The target is a DUF2799 domain-containing protein from Symbiopectobacterium. Its binding site combines helical surface with neighbouring loops.

Target sequence: MRFGYVLCLTLVLASCQISQTPSPERSHSLWYNMGLNDAMTGNVVKDNDALVEWSGDTAIDRSHYLRGYQDGQATLCHATQLEEWGKAGKDFPASCDGTENAEQLRQIWQKHAAQNY

Starting minibinder, 67 residues: QSEAEMQEQYNLVKRKLEKVRARKAAAEASGSGGAAARVAELEEEEELSEFELRLLEARMERSRRQQ

This is the structural model for those sequences.
Amino acid sequence: MRFGYVLCLTLVLASCQISQTPSPERSHSLWYNMGLNDAMTGNVVKDNDALVEWSGDTAIDRSHYLRGYQDGQATLCHATQLEEWGKAGKDFPASCDGTENAEQLRQIWQKHAAQNY
Amino acid sequence: QSEAEMQEQYNLVKRKLEKVRARKAAAEASGSGGAAARVAELEEEEELSEFELRLLEARMERSRRQQ
């Protein structure tokens, strides 16, 4: 057996695997982006059980999740966006129900949803 | 998710908020080195807990309207 040949092949494979990771684990940006995506897609805020189910880990980062959700709400929940959602035939986004102007936004959305049909 | 489950989540977040506010008041009163950084962390936690309560209130109100 060629001792040096086998060792070179093994080292190359081991080096690539070990040196390439940090794996994309539950970083602060991962939790923030999940919250942002939930709000931007109009989903209700996840509770802790839903976050555990999603991540497979009890060590959740709810603060970054909520920060992302808050920013997504602030981005989505405007008259122009809800007009577009109504025209597109999308349901009223649940993430906008917690806003100060939710009733006004719902009226705008409803007006344009009716025109789409 | 039932209204009872949403109410339970609301109560849990409300108790968390009360504890955060108590910890913030204690940090403000301590005057120790690092108190400003700890107060800033607790203010962020307070803000996010208040935000979560508003979301839960809106979900419970919407659920009642759909009955």
């Amino acid at each position: 057996m060629r001792f040096g040949y086998v060792l070179c092949l093994t080292l190359v494979l081991a080096s690539c695997q070990i040196s390439q990771t940090p794996s994309p684990e539950r970083s602060h940006s991962l939790w923030y982006n999940m919250g942002l995506n939930d709000a931007m897609t109009g989903n209700v805020v996840k509770d802790n059980d839903a976050l555990v189910e999603w991540s497979g880990d009890t060590a959740i980062d709810r603060s970054h999740y909520l920060r992302g959700y808050q920013d997504g709400q602030a981005t989505l929940c405007h008259a122009t966006q809800l007009e577009e959602w109504g025209k597109a035939g999308k349901d009223f986004p649940a993430s906008c129900d917690g806003t100060e102007n939710a009733e006004q936004l719902r009226q705008i959305w409803q007006k344009h949803a009716a025109q789409n049909y | 998710q039932s209204e009872a489950e949403m109410q339970e989540q609301y109560n849990l977040v409300k108790r968390k908020l009360e504890k955060v506010r108590a910890r913030k008041a204690a940090a403000e009163a301590s005057g120790s080195g690092g108190a400003a950084a700890r107060v800033a962390e607790l203010e962020e936690e307070e803000e996010l807990s208040e935000f979560e309560l508003r979301l839960l209130e809106a979900r419970m109100e919407r659920s009642r309207r759909q009955q």

The binder initially engages through its second helix, which lies against the target's helical stretch from R62 to Q73 and reaches target loop residues V44, V45 and D97. All structures and binding effects here are computed rather than measured, so they may be mistaken.

What happens when the binder receives Q1→R at its tip and A58→K in helix 2? The design ranks worse, and the starting sequence stays. Position 1 has no lasting target contact with either side chain. A58 rests against target D97, whereas lysine lies against target G98, which binder L55 now also touches. Despite the nearby acid, the added positive charge gains no salt bridge.

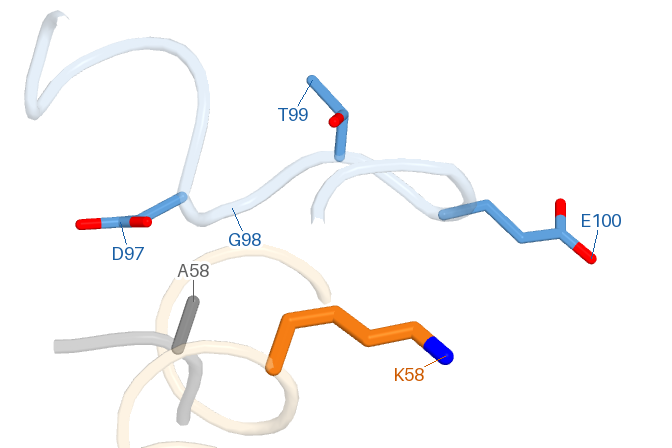
A58→K beside target D97 and G98, with the old side chain gray, the new one orange and target residues blue. These views use one predicted model apiece and draw its polar contacts as dashes; only those that persist from model to model count as bonds in the text.

How do E3→L in helix 1 and E47→R in helix 2 affect the design? They are predicted to strengthen binding, and both are kept. Binder E47 only grazes target R67 and Q70, while arginine, a long hydrogen-bond donor, bonds to Q70. Position 3 makes no steady contact before or after, so the new bond is a plausible explanation, though neither mutation is tested alone.

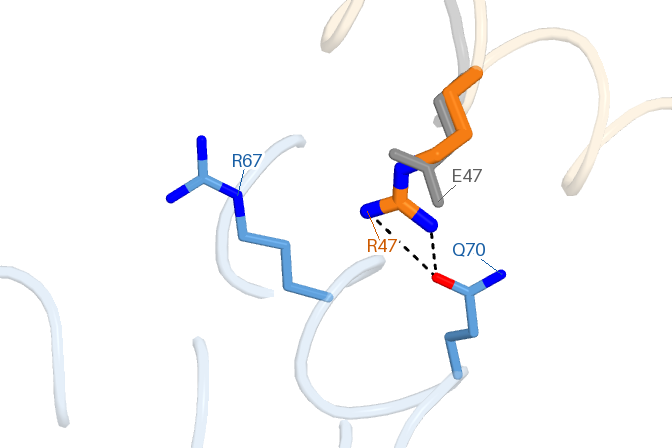
E47→R with target R67 and Q70.

What follows from adding Q9→W in helix 1 and R62→V in helix 2? The modelled interface improves, making this the best design so far. Glutamine merely brushes target D47, but the broad tryptophan ring covers target V45, K46 and D47. Valine trades a salt bridge with target D97 for packing against it, and removes a positive charge near target R106. Added packing, reduced repulsion or both may account for the gain.

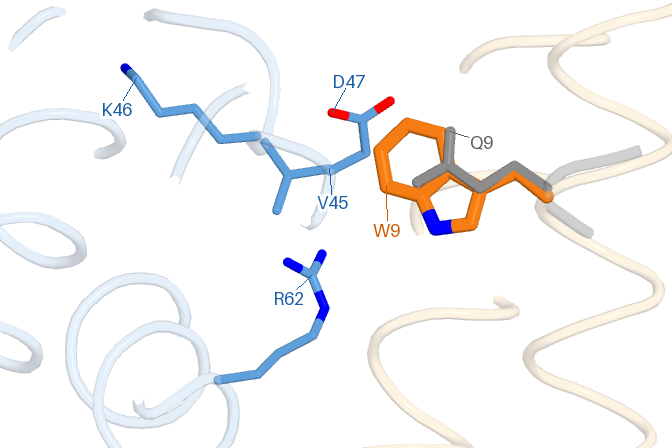
Q9→W with target V45, K46 and D47.

How does helix 2 respond to E44→D and L48→G? The pair is expected to reduce affinity sharply and is dropped. Aspartate preserves the salt bridge to target R67. Glycine, however, gives up leucine's packing against target S63, L66 and R67, scarcely reaching L66. The contacts from binder R47 to target Q70 and binder A58 to target D97 also disappear. Lost packing and glycine's tendency to loosen helices are likely causes.

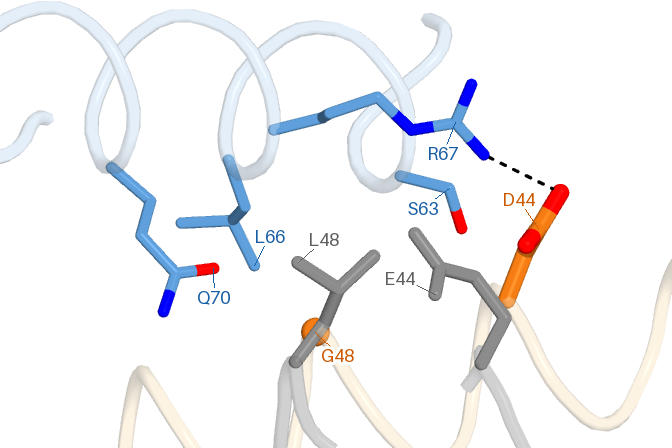
L48→G and E44→D with target S63, L66 and R67.

What about R47→H with F51→I, both in helix 2? This step ranks far worse than the best design so far. Beforehand, R47 bonds to target Q70 and F51 lies against target Y69, Q70 and Q73. The variant cannot be placed reliably, so its contacts are unknown. Histidine may lack arginine's reach, and branched isoleucine may substitute poorly for a flat ring.

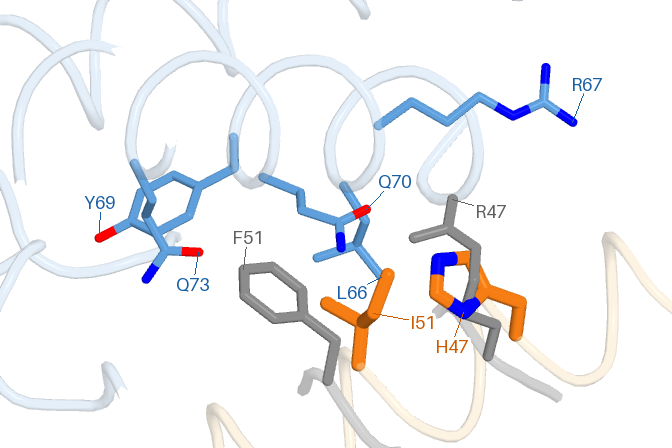
F51→I and R47→H with target Y69, Q70 and Q73.

Where do F51→L and L55→R, a helical turn apart, leave the design? Its modelled interface deteriorates greatly, and neither is kept. No dependable binding arrangement emerges. Leucine offers less surface than phenylalanine to target Y69, Q70 and Q73, while arginine puts a charge where L55 meets target V45 and Y69. Either could disrupt this packing.

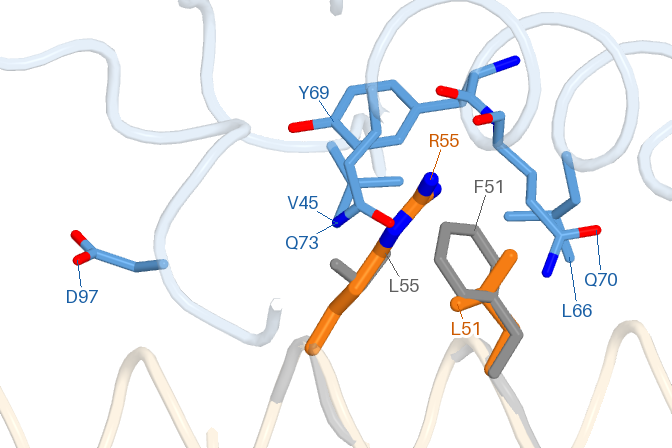
L55→R and F51→L overlaid on the earlier design's pose, with target V45, Y69 and Q73.

What is the effect of A58→N and R59→W, further along helix 2? The ranking is essentially unchanged, so the best design so far stands. Asparagine exchanges alanine's contact with target D97 for packing against G98 and T99 and a bond to the G98 backbone. Tryptophan keeps arginine's contact with target V44, adds V45, Y69, D97 and G98, and bonds to the A94 backbone. Binder L55 also reaches target G98. The contacts do not explain why this richer interface brings no gain.

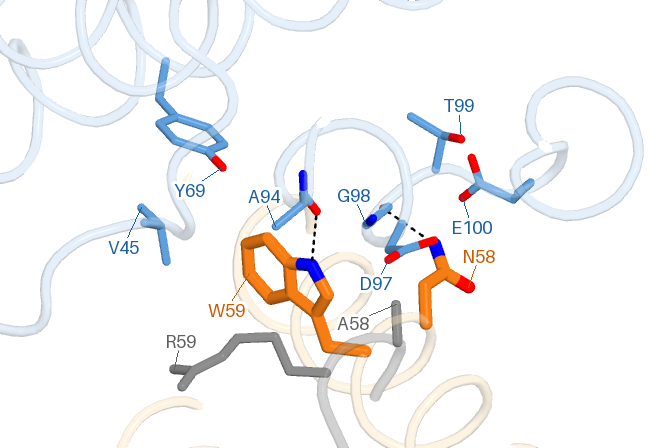
R59→W and A58→N with target V45, Y69, A94 and G98.

How do the helix 2 neighbours F51→D and E52→M fare? They are predicted to weaken binding severely and are discarded. The binder's placement becomes uncertain. Aspartate puts a small charged group where the ring meets target Y69, Q70 and Q73. Methionine might mimic E52's packing against target L66, but cannot replace its salt bridge with target R62. Both losses may matter.

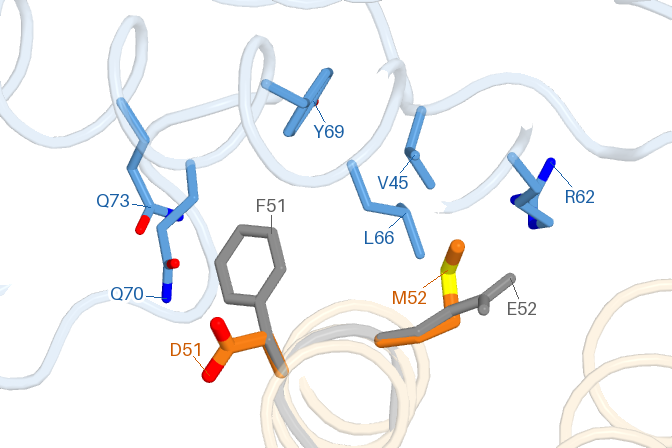
F51→D and E52→M superimposed on the earlier design's pose, with target R62, L66 and Y69.

What comes of W9→F in helix 1 and R59→Q in helix 2? Predicted binding holds about level, and neither mutation is adopted. Phenylalanine keeps target D47 but swaps V45 and K46 for target N48 and R62. Glutamine retains packing against target V44 and adds hydrogen bonds to target Y69 and the V45 and A94 backbones. Such bonds may only repay the cost of displacing water, or the two mutations may offset each other.

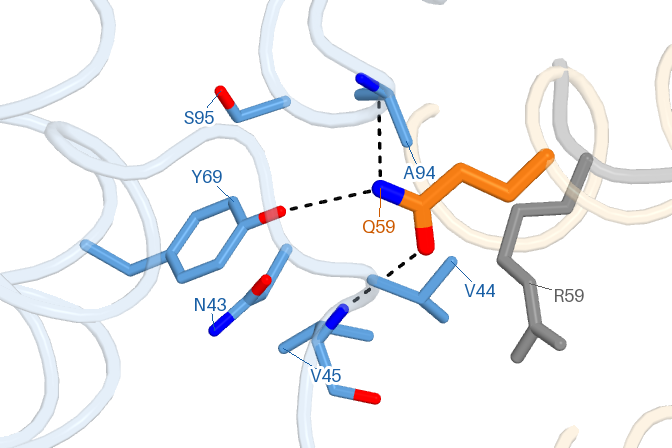
R59→Q with target V44, V45, Y69 and A94.

And if helix 2 takes F51→N and R59→F? A large reduction in affinity is expected, so the pair is set aside. The variant has no trustworthy position on the target. Small, polar asparagine probably cannot reproduce the ring's packing against target Y69, Q70 and Q73, although replacing the arginine beside target V44 could also contribute.

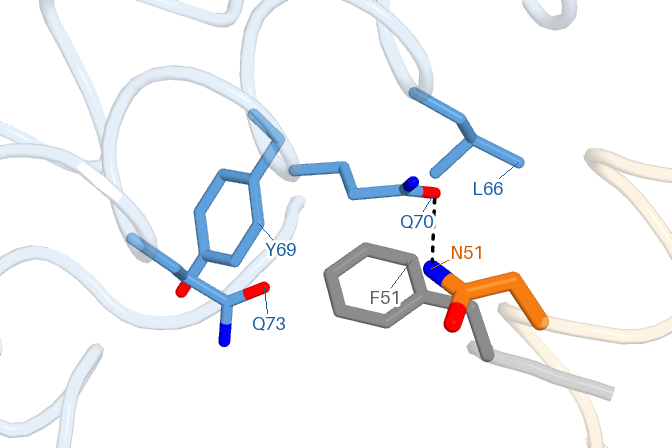
F51→N with target Y69, Q70 and Q73.

How do the adjacent helix 2 mutations R47→K and L48→F compare with the best design so far? They rank far worse and are not retained. Lysine preserves the charge but loses the hydrogen bond, only skimming target Q70. Phenylalanine keeps leucine's contacts with target L66 and R67 while exchanging S63 for Q70. Side-chain shape may therefore matter here beyond charge or hydrophobicity.

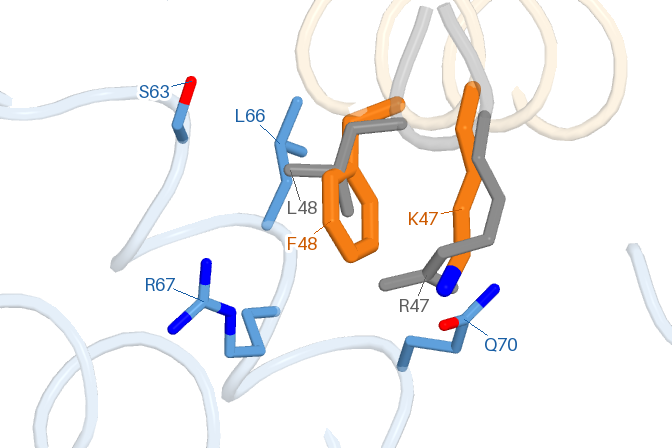
L48→F and R47→K with target S63, L66, R67 and Q70.

What do L55→F and R59→M do in helix 2? The modelled interface deteriorates markedly, and the step is rejected. L55 had fitted against target V45 and Y69, and R59 against target V44, but the new contacts cannot be assigned with confidence. A rigid ring may be too bulky at position 55, though this step cannot separate the two mutations.

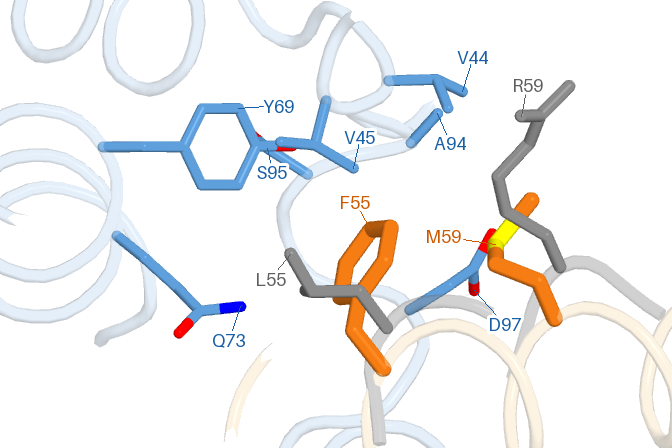
L55→F and R59→M with target V44, V45 and Y69.

What if R59→M is instead paired with L12→S in helix 1? This combination is expected to enhance affinity, and both mutations carry forward. The contacts offer no clear reason: position 12 has no steady target contact either way, and methionine only brushes target V44 and V45, where arginine packed against V44. Since M59 is tolerated here, L55→F becomes the likelier cause of the previous decline.

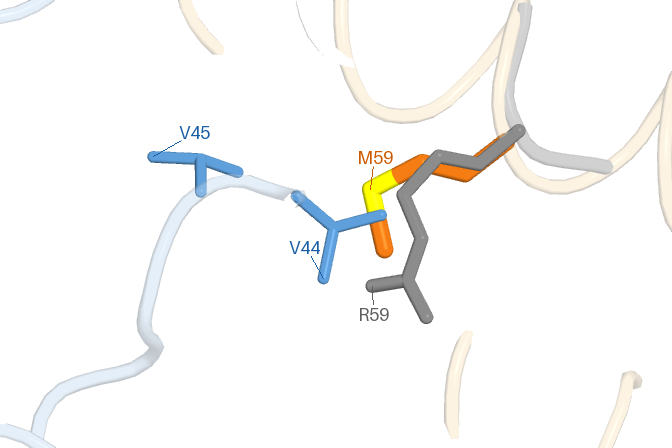
R59→M with target V44 and V45.

How does the design take W9→Y and A22→E, both in helix 1? Binding is predicted to weaken greatly, so both are left behind. Tyrosine keeps target D47 and hydrogen-bonds to target R62, but loses tryptophan's packing against V45 and K46. That loss is an incomplete explanation, because phenylalanine also gave up those contacts in a step that ranked level. The hydroxyl may be unfavourable, or E22 may act indirectly, as position 22 makes no steady target contact in either form.

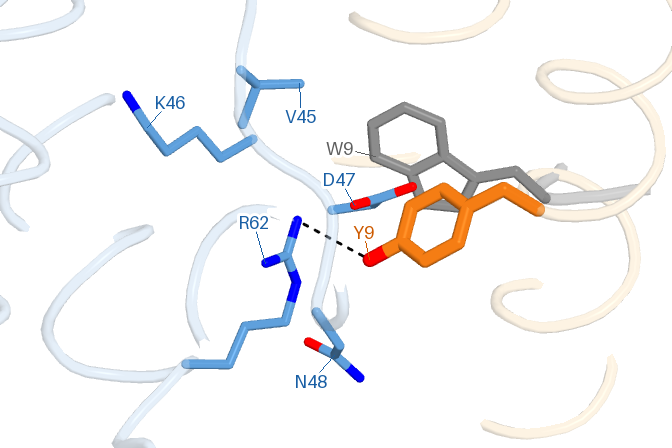
W9→Y with target V45, K46, D47 and R62.

What results from R47→Y and E52→Q in helix 2? The variant ranks far worse, leaving the best design so far in place. Its binding geometry is unresolved. Tyrosine replaces the arginine bonded to target Q70, while glutamine, though similar in size to glutamate, lacks the charge for a salt bridge with target R62.

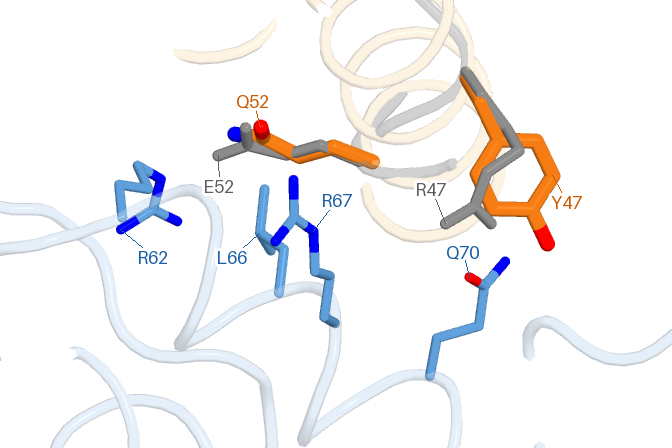
E52→Q and R47→Y laid over the earlier design's pose, with target R62, L66 and Q70.

And what if R47→Y comes with E44→Y, a turn away? The modelled interface deteriorates, and neither is kept. Y47 hydrogen-bonds to target Q70, as arginine does, and also packs against it. Y44 still lies against target R67, but a hydrogen bond replaces the salt bridge, which may explain the decline. Because Y47 can be accommodated here, the previous step's larger drop seems to implicate E52→Q.

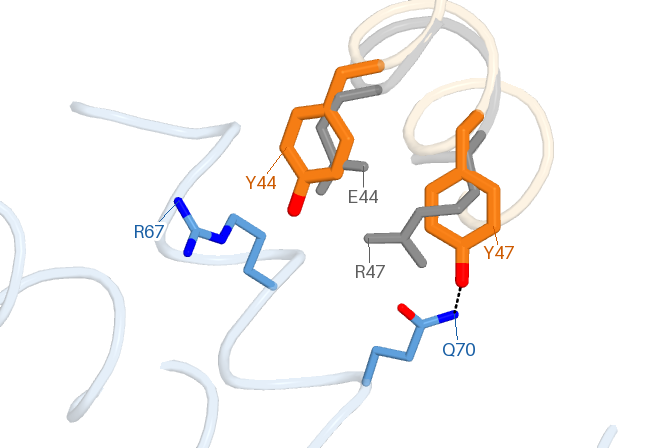
R47→Y and E44→Y with target R67 and Q70.

The overall best design carries E3→L, Q9→W, L12→S, E47→R, R59→M and R62→V. It ranks far better than the start and has a confidently predicted interface, in which binder Q1 also hydrogen-bonds to target D47.

Final sequence: QSLAEMQEWYNSVKRKLEKVRARKAAAEASGSGGAAARVAELEEEERLSEFELRLLEAMMEVSRRQQ

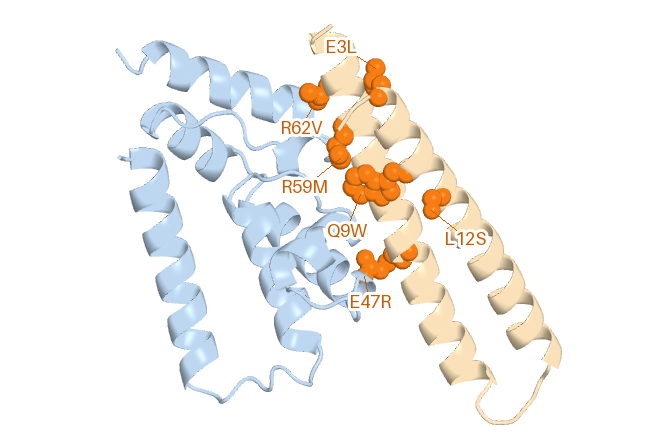
The final complex, with the target pale blue, the binder pale orange and side chains that differ from the start as orange spheres.

For this target, the predictions favor a hydrophobic ridge on binder helix 2: leucine at 48 against target S63, L66 and R67, phenylalanine at 51 against target Y69, Q70 and Q73, and leucine at 55 against target V45 and Y69. Around it, they favor glutamates at 44 and 52 facing target R67 and R62, and arginine at 47 bonding to target Q70. Binder R65 pairs with target E103, though its importance is untested. At the loops, the preferred design sets tryptophan at 9 against target V45 to D47, and small nonpolar residues at 58 and 62 against target D97. Binder position 59 accepts varied side chains.

Because the mutations come in pairs, individual preferences remain inferences. Still, the predictions argue against replacing binder F51, putting glycine, a charge or an aromatic ring in place of the ridge's leucines, or neutralising the flanking glutamates.